# Mutating an antibody Fv against a DUF6265 domain-containing protein

The target is a DUF6265 domain-containing protein from Sphingomonadaceae.

Target sequence: MKRAAAACAVLLAATAAAPAPRSLDDLSWMTGHWLECTPRGEAMETWSDARGGVMLGFSKSIRGTRTDWELARIEPRPEGIVFATSPKGQPAATFAAVSITTGEALFEARDHDFPQRVIYRRDGDRLTGRIEGTIAGKPRAVEWHYRRAAPGEACPAAASQ

Starting Fv, numbered sequentially along each chain: VH: EVQLVQSGAEVKKPGESLKISCKGSGYTSPNTIFAWVRQMPGKGLEWMGMIDLYDSDTRYSPSFQGQVTISADKSITTAYLQWSSLKASDTAMYYCARNRPSGGQALAYWGQGTLVTVSS VL: DIVMTQTPLSSPVTLGQPASISCRSSQSLEREYIGTYLSWLQQRPGQPPRLLIYKASNRVSGVPDRFSGSGAGTDFTLKISRVEAEDVGVYYCMQDLELPYTFGGGTKVEIK

Modelled complex:
């Protein structure tokens, strides 16, 4: 009885060599509504959960009278998990997942004009979005520092300060 | 290097159907988009629409919605432009164009054009 | 739809002299931090269009440095510092910020 149980445990240990495939559930820490308030204005980002085999996202920034927005999705493809951008609803760059770890994800499109890398990092109730790469051979990076927010939450009017 | 080769010139009568092609060679990626551009005789360029080769997501200019069909066969890296019933006003040069392999939005590569003449 | 307006319609130029082409959009072509969604195309007589400049100012590899693009927001300029015979043709600006993508009406550059 005890020897048969040990043999089963040994067989399970012997099969640990195969790496687990990446899953959209490994990005569940991105789900929710995220808000950044600065003197220049506000930026938001929202991500659905991975149910149904896709994470849908959107972002919007308001700087005075200027509004920029983008749709996005994260989905599995035969080549791996991808981040597909859709600025103003049009198809655009697709970034391959290079790394997905607990609270961090890196998506890359090496030949894209800018950005070449899209990075998300979660720390508690904060989410950092980062784009980086080069423009004409010169390095450039931009970060958004979000906090968790309620749906429809706006930055206080004093955020202009 | 990326090259786009279009099917040959066509002479058609009103009411006939037509499908023209644009075959890409060279590197492709999940970011590959083909666009179709019309140039009527002596006129400027008109963006007709585009197709994402990966998932066949197809977008039309409102001026061409319902007038043509854009499709692709990603197994042979080929985009198509198709009419079910040609009109004399469809007489034009038709270009295909493609974005960079990295998925930039600029139309970096252009085919040689397909002249379509529709007359009775 | 974003309307693209080019001026002049025709630009006769003496060989070796500069040419300047203006393009104005009905809306800003800027996307914050990412860039400007404006391209310049050249179409020589009897040839397909050729991309010269993307993102307002980035010259495509192999395009002569006498071609330069500038501008931001809604106002853009293509300059040819010294016009050569092979520069004869029609030049188009194009926006690819939002669907449908739209072209300017074209500017014919010719030798006088």
């Amino acid at each position: 009885m005890k020897r048969a149980a040990a043999a089963c445990a040994v067989l399970l240990a012997a099969t640990a060599a195969a790496p687990a495939p990446r899953s959209l559930d490994d990005l569940s820490w991105m789900t929710g509504h995220w808000l950044e308030c600065t003197p220049r204005g506000e930026a938001m980002e929202t991500w659905s959960d991975a149910r149904g085999g896709v994470m849908l996202g959107f972002s919007k920034s308001i700087r005075g009278t200027r509004t920029d927005w983008e749709l996005a999705r994260i989905e599995p493809r035969p080549e791996g998990i991808v981040f597909a951008t859709s600025p103003k609803g049009q198809p655009a760059a697709t970034f391959a997942a290079v790394s997905i770890t607990t609270g961090e994800a890196l998506f890359e499109a090496r030949d894209h004009d800018f950005p070449q890398r899209v990075i998300y990092r979660r720390d508690g109730d904060r989410l950092t979005g980062r784009i980086e790469g080069t423009i004409a051979g010169k390095p450039r990076a931009v970060e958004w520092h979000y906090r968790r927010a309620a749906p429809g939450e706006a930055c206080p009017a004093a955020a202009s300060q | 290097e990326v090259q786009l080769v279009q099917s040959g010139a066509e002479v058609k009568k009103p009411g006939e159907s037509l499908k023209i092609s644009c075959k890409g060679s060279g590197y492709t990626s999940p970011n590959t988009i083909f666009a179709w551009v019309r140039q009527m005789p002596g006129k400027g360029l008109e963006w007709m629409g585009m197709i994402d080769l990966y998932d066949s997501d197809t977008r039309y200019s409102p001026s061409f919605q319902g007038q043509v069909t854009i499709s692709a066969d990603k197994s042979i890296t080929t985009a198509y432009l198709q009419w079910s019933s040609l009109k004399a006003s469809d007489t034009a040069m038709y270009y295909c164009a493609r974005n960079r392999p990295s998925g930039g939005q600029a139309l970096a590569y252009w085919g040689q054009g397909t002249l379509v003449t529709v007359s009775s | 739809d974003i309307v693209m307006t080019q001026t002049p319609l025709s630009s006769p130029v003496t060989l070796g002299q500069p040419a300047s082409i203006s393009c104005r959009s009905s809306q800003s072509l800027e996307r914050e931090y990412i860039g400007t969604y404006l391209s310049w195309l050249q179409q020589r007589p009897g040839q397909p269009p050729r991309l010269l400049i993307y993102k307002a100012s980035n010259r495509v590899s192999g395009v002569p440095d006498r071609f330069s693009g500038s501008g931001a927001g809604t106002d853009f300029t293509l300059k040819i510092s010294r016009v050569e015979a092979e520069d004869v043709g029609v030049y188009y600006c194009m926006q690819d910020l939002e669907l449908p993508y739209t072209f300017g009406g074209g500017t014919k550059v010719e030798i006088k």

Binding has not been measured; all structures and outcomes here are computed predictions.

## Light-chain E98L and L99V

In CDR-L3, E98 forms a salt bridge with target K88, and L99 rests against target Q90. With E98L and L99V, predicted affinity increases relative to the starting design, and this mutant becomes the reference.

L98 now lies against target Q90, while V99 hydrogen-bonds to that residue through its backbone and touches target P91. A closer fit to this loop may outweigh the lost salt bridge, though neither mutation can be credited alone.

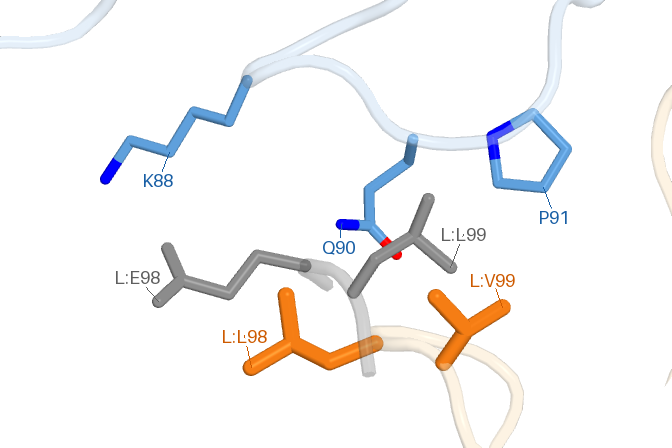
Light-chain E98L and L99V beside target K88, Q90 and P91, with old side chains gray, new ones orange and target residues blue. Throughout, dashed lines are the polar contacts of just the one model drawn; a bond that most other predictions lack is treated as absent in the text.

## Heavy-chain G103L

G103 in CDR-H3 only grazes target H112. Owing to G103L, the modelled complex weakens greatly. The mutant cannot be placed reliably on the target, perhaps because the loop needs glycine's flexibility or lacks room for leucine.

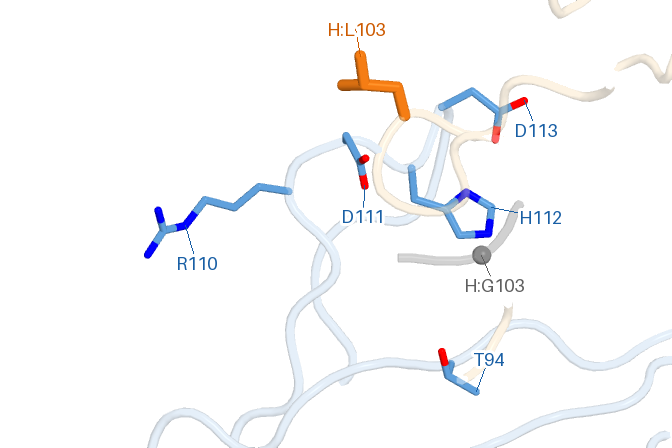
Heavy-chain G103L, superimposed on the reference pose, near target D111, H112 and D113.

## Light-chain L97Y

L97 in CDR-L3 makes marginal contact with target Q90. Relative to the reference, L97Y makes the predicted interaction stronger, and it is carried forward. The tyrosine hydrogen-bonds to target K88, a polar contact that leucine's side chain cannot offer and a likely source of the gain.

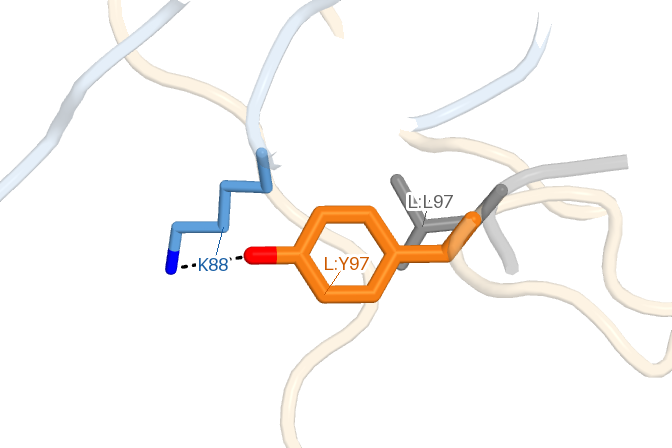
Light-chain L97Y beside target K88.

## Heavy-chain R100G and light-chain R31Y

R100 in CDR-H3 hydrogen-bonds to the backbone of target D111, and R31 in CDR-L1 lies against target P87. With R100G and R31Y, the predicted grip loosens.

Light-chain Y31 keeps target P87 and adds contacts with target K88 and Q90, but heavy-chain G100 has no lasting partner. Removing arginine near an acidic loop may be the cost, although the two effects are not separated.

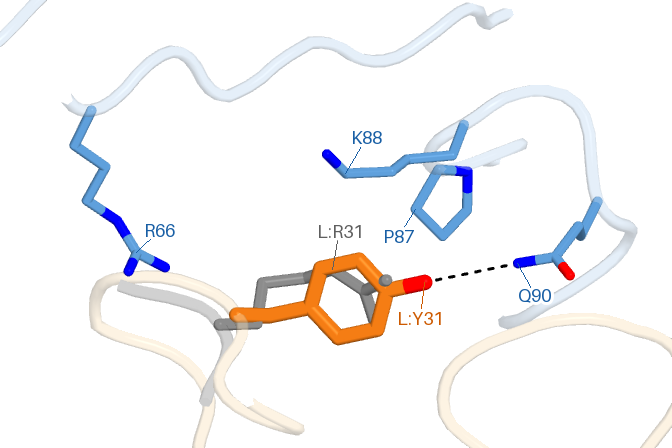
Light-chain R31Y with target P87, K88 and Q90.

## Light-chain E32I

E32 in CDR-L1 forms a salt bridge with target R63 but sits near the like charge of target D68. The E32I mutant is predicted to lose affinity. Isoleucine touches target R63, R66 and D68, yet in this charged patch the salt bridge seems worth more than added packing and relief from repulsion.

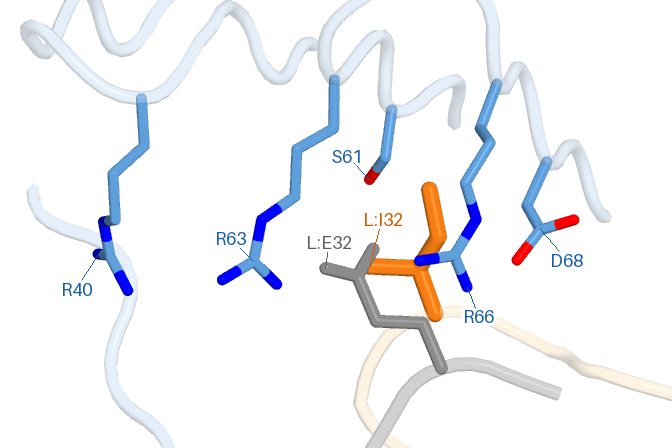
Light-chain E32I among target R63, R66 and D68.

## Light-chain I34Y

I34 in CDR-L1 leans on target F114. With I34Y, predicted affinity about matches the reference, which stays unchanged. Tyrosine hydrogen-bonds to target E70 and touches target P87, P115 and I131. Contacts lost at heavy-chain N31 and light-chain E30 may offset these additions.

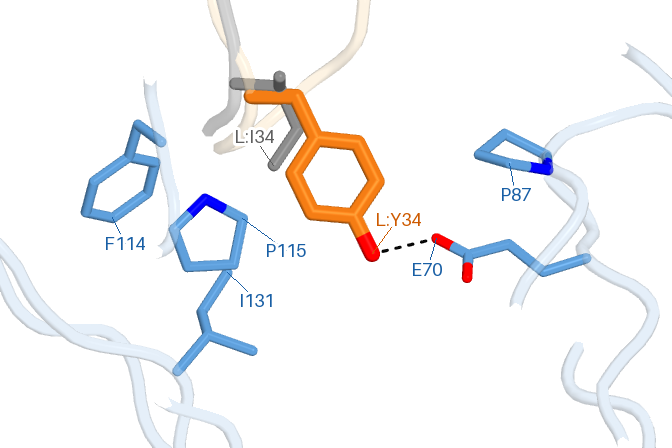
Light-chain I34Y with target E70, P87, F114, P115 and I131.

## Light-chain Y54N

Framework residue Y54 rests against target D113. After Y54N, the modelled complex holds about as before, and the mutation is not kept. Asparagine hydrogen-bonds to the same aspartate, apparently an even exchange for the ring's packing.

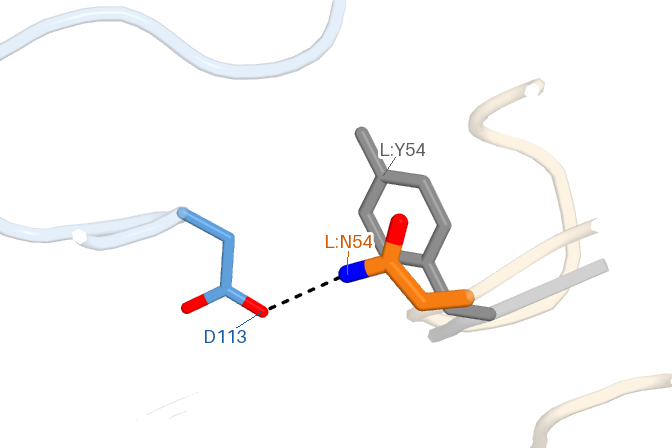
Light-chain Y54N beside target D113.

## Heavy-chain R59G

R59 in CDR-H2 hydrogen-bonds to the backbone of target G89 and lies along target P91. Relative to the reference, R59G makes the predicted interaction far weaker. No dependable binding arrangement emerges. Glycine has no side chain to supply either contact, suggesting that the arginine anchors this target loop.

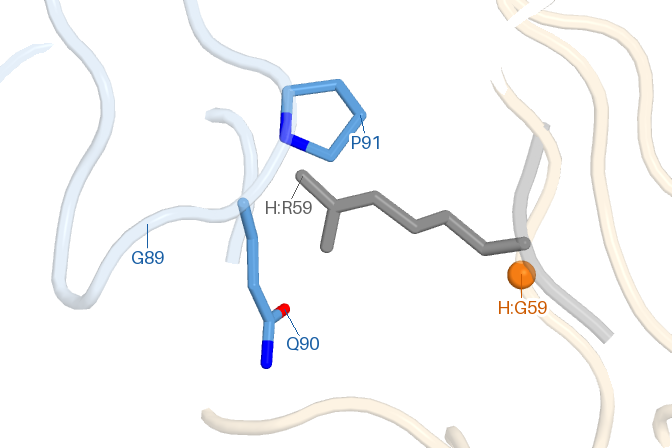
Heavy-chain R59G with target G89, Q90 and P91.

## Heavy-chain N31H and S102Y

N31 in CDR-H1 hydrogen-bonds to the backbone of target A92 and touches target T94. S102 in CDR-H3 brushes target A93, T94, A109 and H112. With N31H and S102Y, the predicted grip neither tightens nor loosens appreciably, so the reference stands.

H31 covers target A92 through T94, and Y102 meets target A109, D111 and H112. Heavy-chain D55 and R100 lose polar contacts, which may cancel any benefit from the rings.

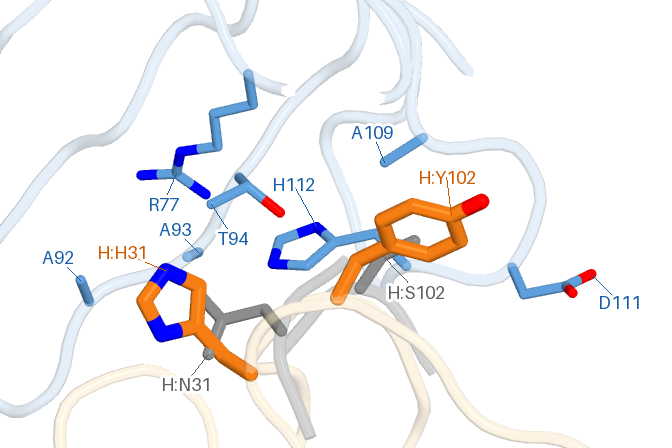
Heavy-chain N31H and S102Y near target A92, T94, D111 and H112.

## Heavy-chain Y54W

Y54 in CDR-H2 lies against target R77. The Y54W mutant roughly keeps its predicted affinity and is not adopted. Tryptophan retains that contact, reaches target P78 and hydrogen-bonds to target E75, but hydrogen bonds lost elsewhere may balance the gain.

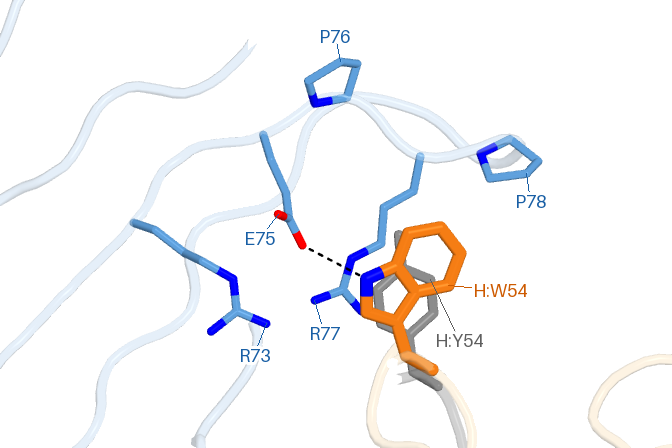
Heavy-chain Y54W beside target E75, R77 and P78.

## Heavy-chain P30S

P30 in CDR-H1 touches target T94, and its backbone hydrogen-bonds to target R77. With P30S, computed affinity is about level with the reference, so proline stays. Serine hydrogen-bonds to target T94, suggesting that either a polar or a nonpolar contact serves here.

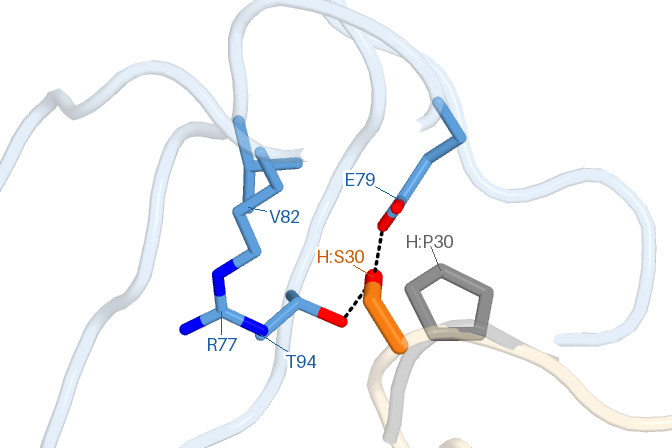
Heavy-chain P30S near target R77 and T94.

## Heavy-chain R100N and light-chain V99L

Heavy-chain R100 bonds to the backbone of target D111, while light-chain V99 engages target Q90 and P91. Owing to R100N and the reversion V99L, the modelled complex weakens.

Leucine preserves valine's contacts, whereas asparagine finds no consistent partner. Both mutants lacking heavy-chain R100 fare worse, which suggests that its charge or reach matters, but each carries a second mutation.

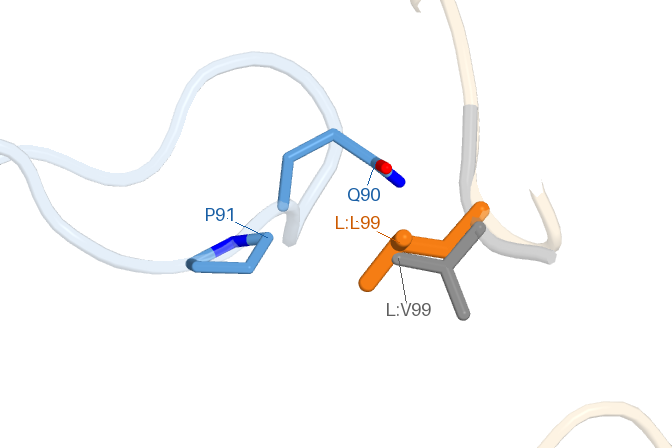
Light-chain V99L beside target Q90 and P91.

## Heavy-chain D57Y

D57 in CDR-H2 scarcely reaches target P91. Relative to the reference, D57Y makes the predicted interaction much weaker. The mutant's position on the target is uncertain, and the aspartate's faint contact does not explain so large a loss.

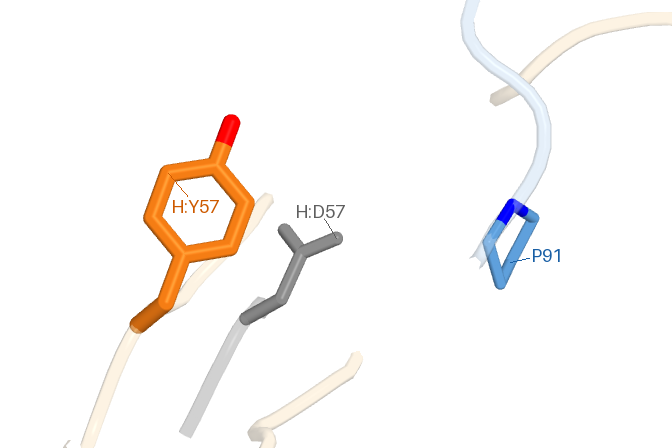
Heavy-chain D57Y near target P91.

## Light-chain Y33D

Y33 in CDR-L1 sits on target V142 and W144 and hydrogen-bonds to target R40, while its backbone bonds to target R140. The Y33D mutant suffers a large loss of predicted affinity.

Aspartate keeps the backbone bond and touches target V142, but no longer engages target W144 or R40. A short, charged side chain is probably a poor cover for this hydrophobic patch.

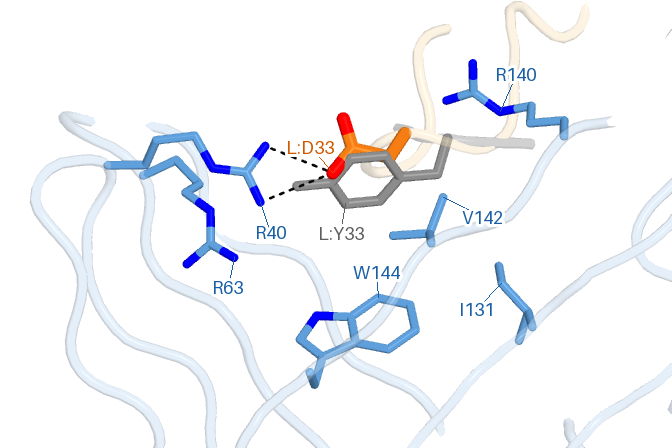
Light-chain Y33D with target R40, R140, V142 and W144.

## Heavy-chain D52L

D52 in CDR-H2 has no persistent contact with the target. The predicted grip of the D52L mutant tightens, making it the new reference.

Leucine settles against target P91. Nonpolar packing on the proline ring plausibly accounts for the gain, even though heavy-chain D55 loses its salt bridge to target R73 and heavy-chain N31 and Y54 also give up contacts.

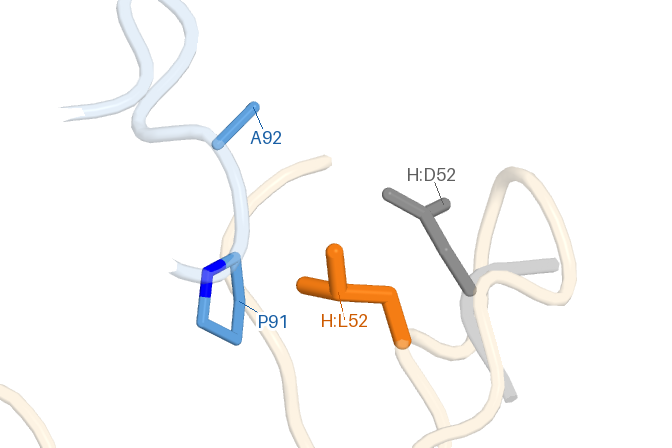
Heavy-chain D52L beside target P91 and A92.

## Heavy-chain D57V

In the new reference, D57 still only skims target P91. With D57V, predicted affinity decreases sharply.

Valine makes no stable contact, and heavy-chain R59 loses its packing against target P91. Since both valine and tyrosine are costly, bulk alone is an unlikely cause. The aspartate may instead help position heavy-chain R59 or shape CDR-H2.

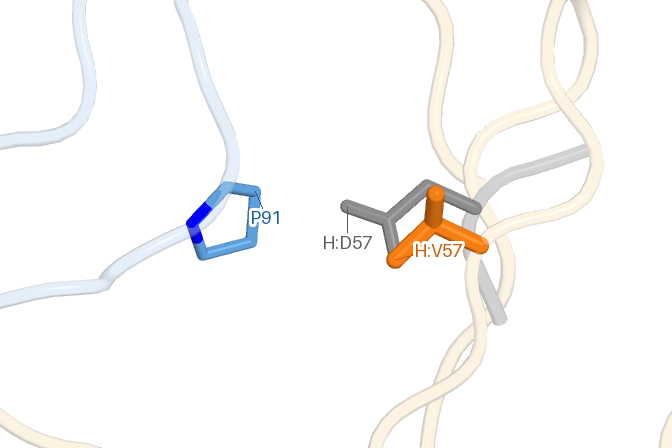
Heavy-chain D57V near target P91.

## Light-chain L97Y, E98L and L99V with heavy-chain D52L

The best design combines these four mutations. It is predicted to bind far better than the starting Fv, and its interface is modelled with confidence.

Final sequence: VH: EVQLVQSGAEVKKPGESLKISCKGSGYTSPNTIFAWVRQMPGKGLEWMGMILLYDSDTRYSPSFQGQVTISADKSITTAYLQWSSLKASDTAMYYCARNRPSGGQALAYWGQGTLVTVSS VL: DIVMTQTPLSSPVTLGQPASISCRSSQSLEREYIGTYLSWLQQRPGQPPRLLIYKASNRVSGVPDRFSGSGAGTDFTLKISRVEAEDVGVYYCMQDYLVPYTFGGGTKVEIK

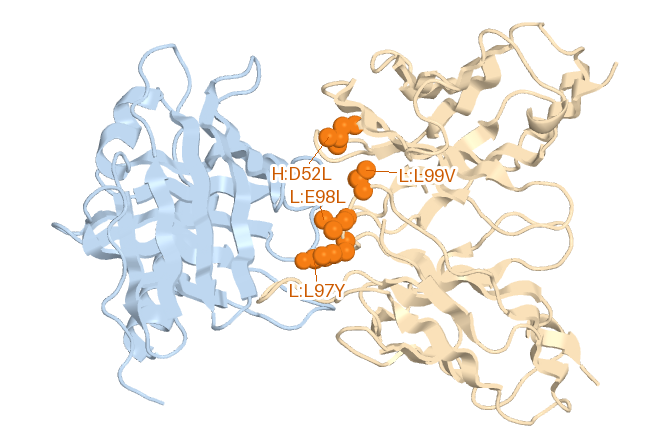
The final complex, with the target pale blue, the binder pale orange and the mutated side chains as orange spheres.

The predictions favor a binder that encloses the target loop from K88 to P91. Nonpolar heavy-chain M50 and L52 and light-chain V99 surround the proline, while heavy-chain R59 bonds to the loop's backbone. Light-chain L98 lies against target Q90, and light-chain Y97 offers a hydroxyl to target K88.

Beyond that loop, they favor an aromatic residue at light-chain 33 for target V142 and W144, and an acid at light-chain 32 for target R63. In CDR-H3, which bonds to the backbone of target D111 and D113, they favor keeping G103 and, less certainly, R100.

They argue against shortening heavy-chain R59 to glycine, putting an acid at light-chain 33, or placing hydrophobic residues at heavy-chain 57 and 103, however little those positions touch the target. Larger rings at light-chain 34 or heavy-chain 54 add local contacts without a clear predicted benefit.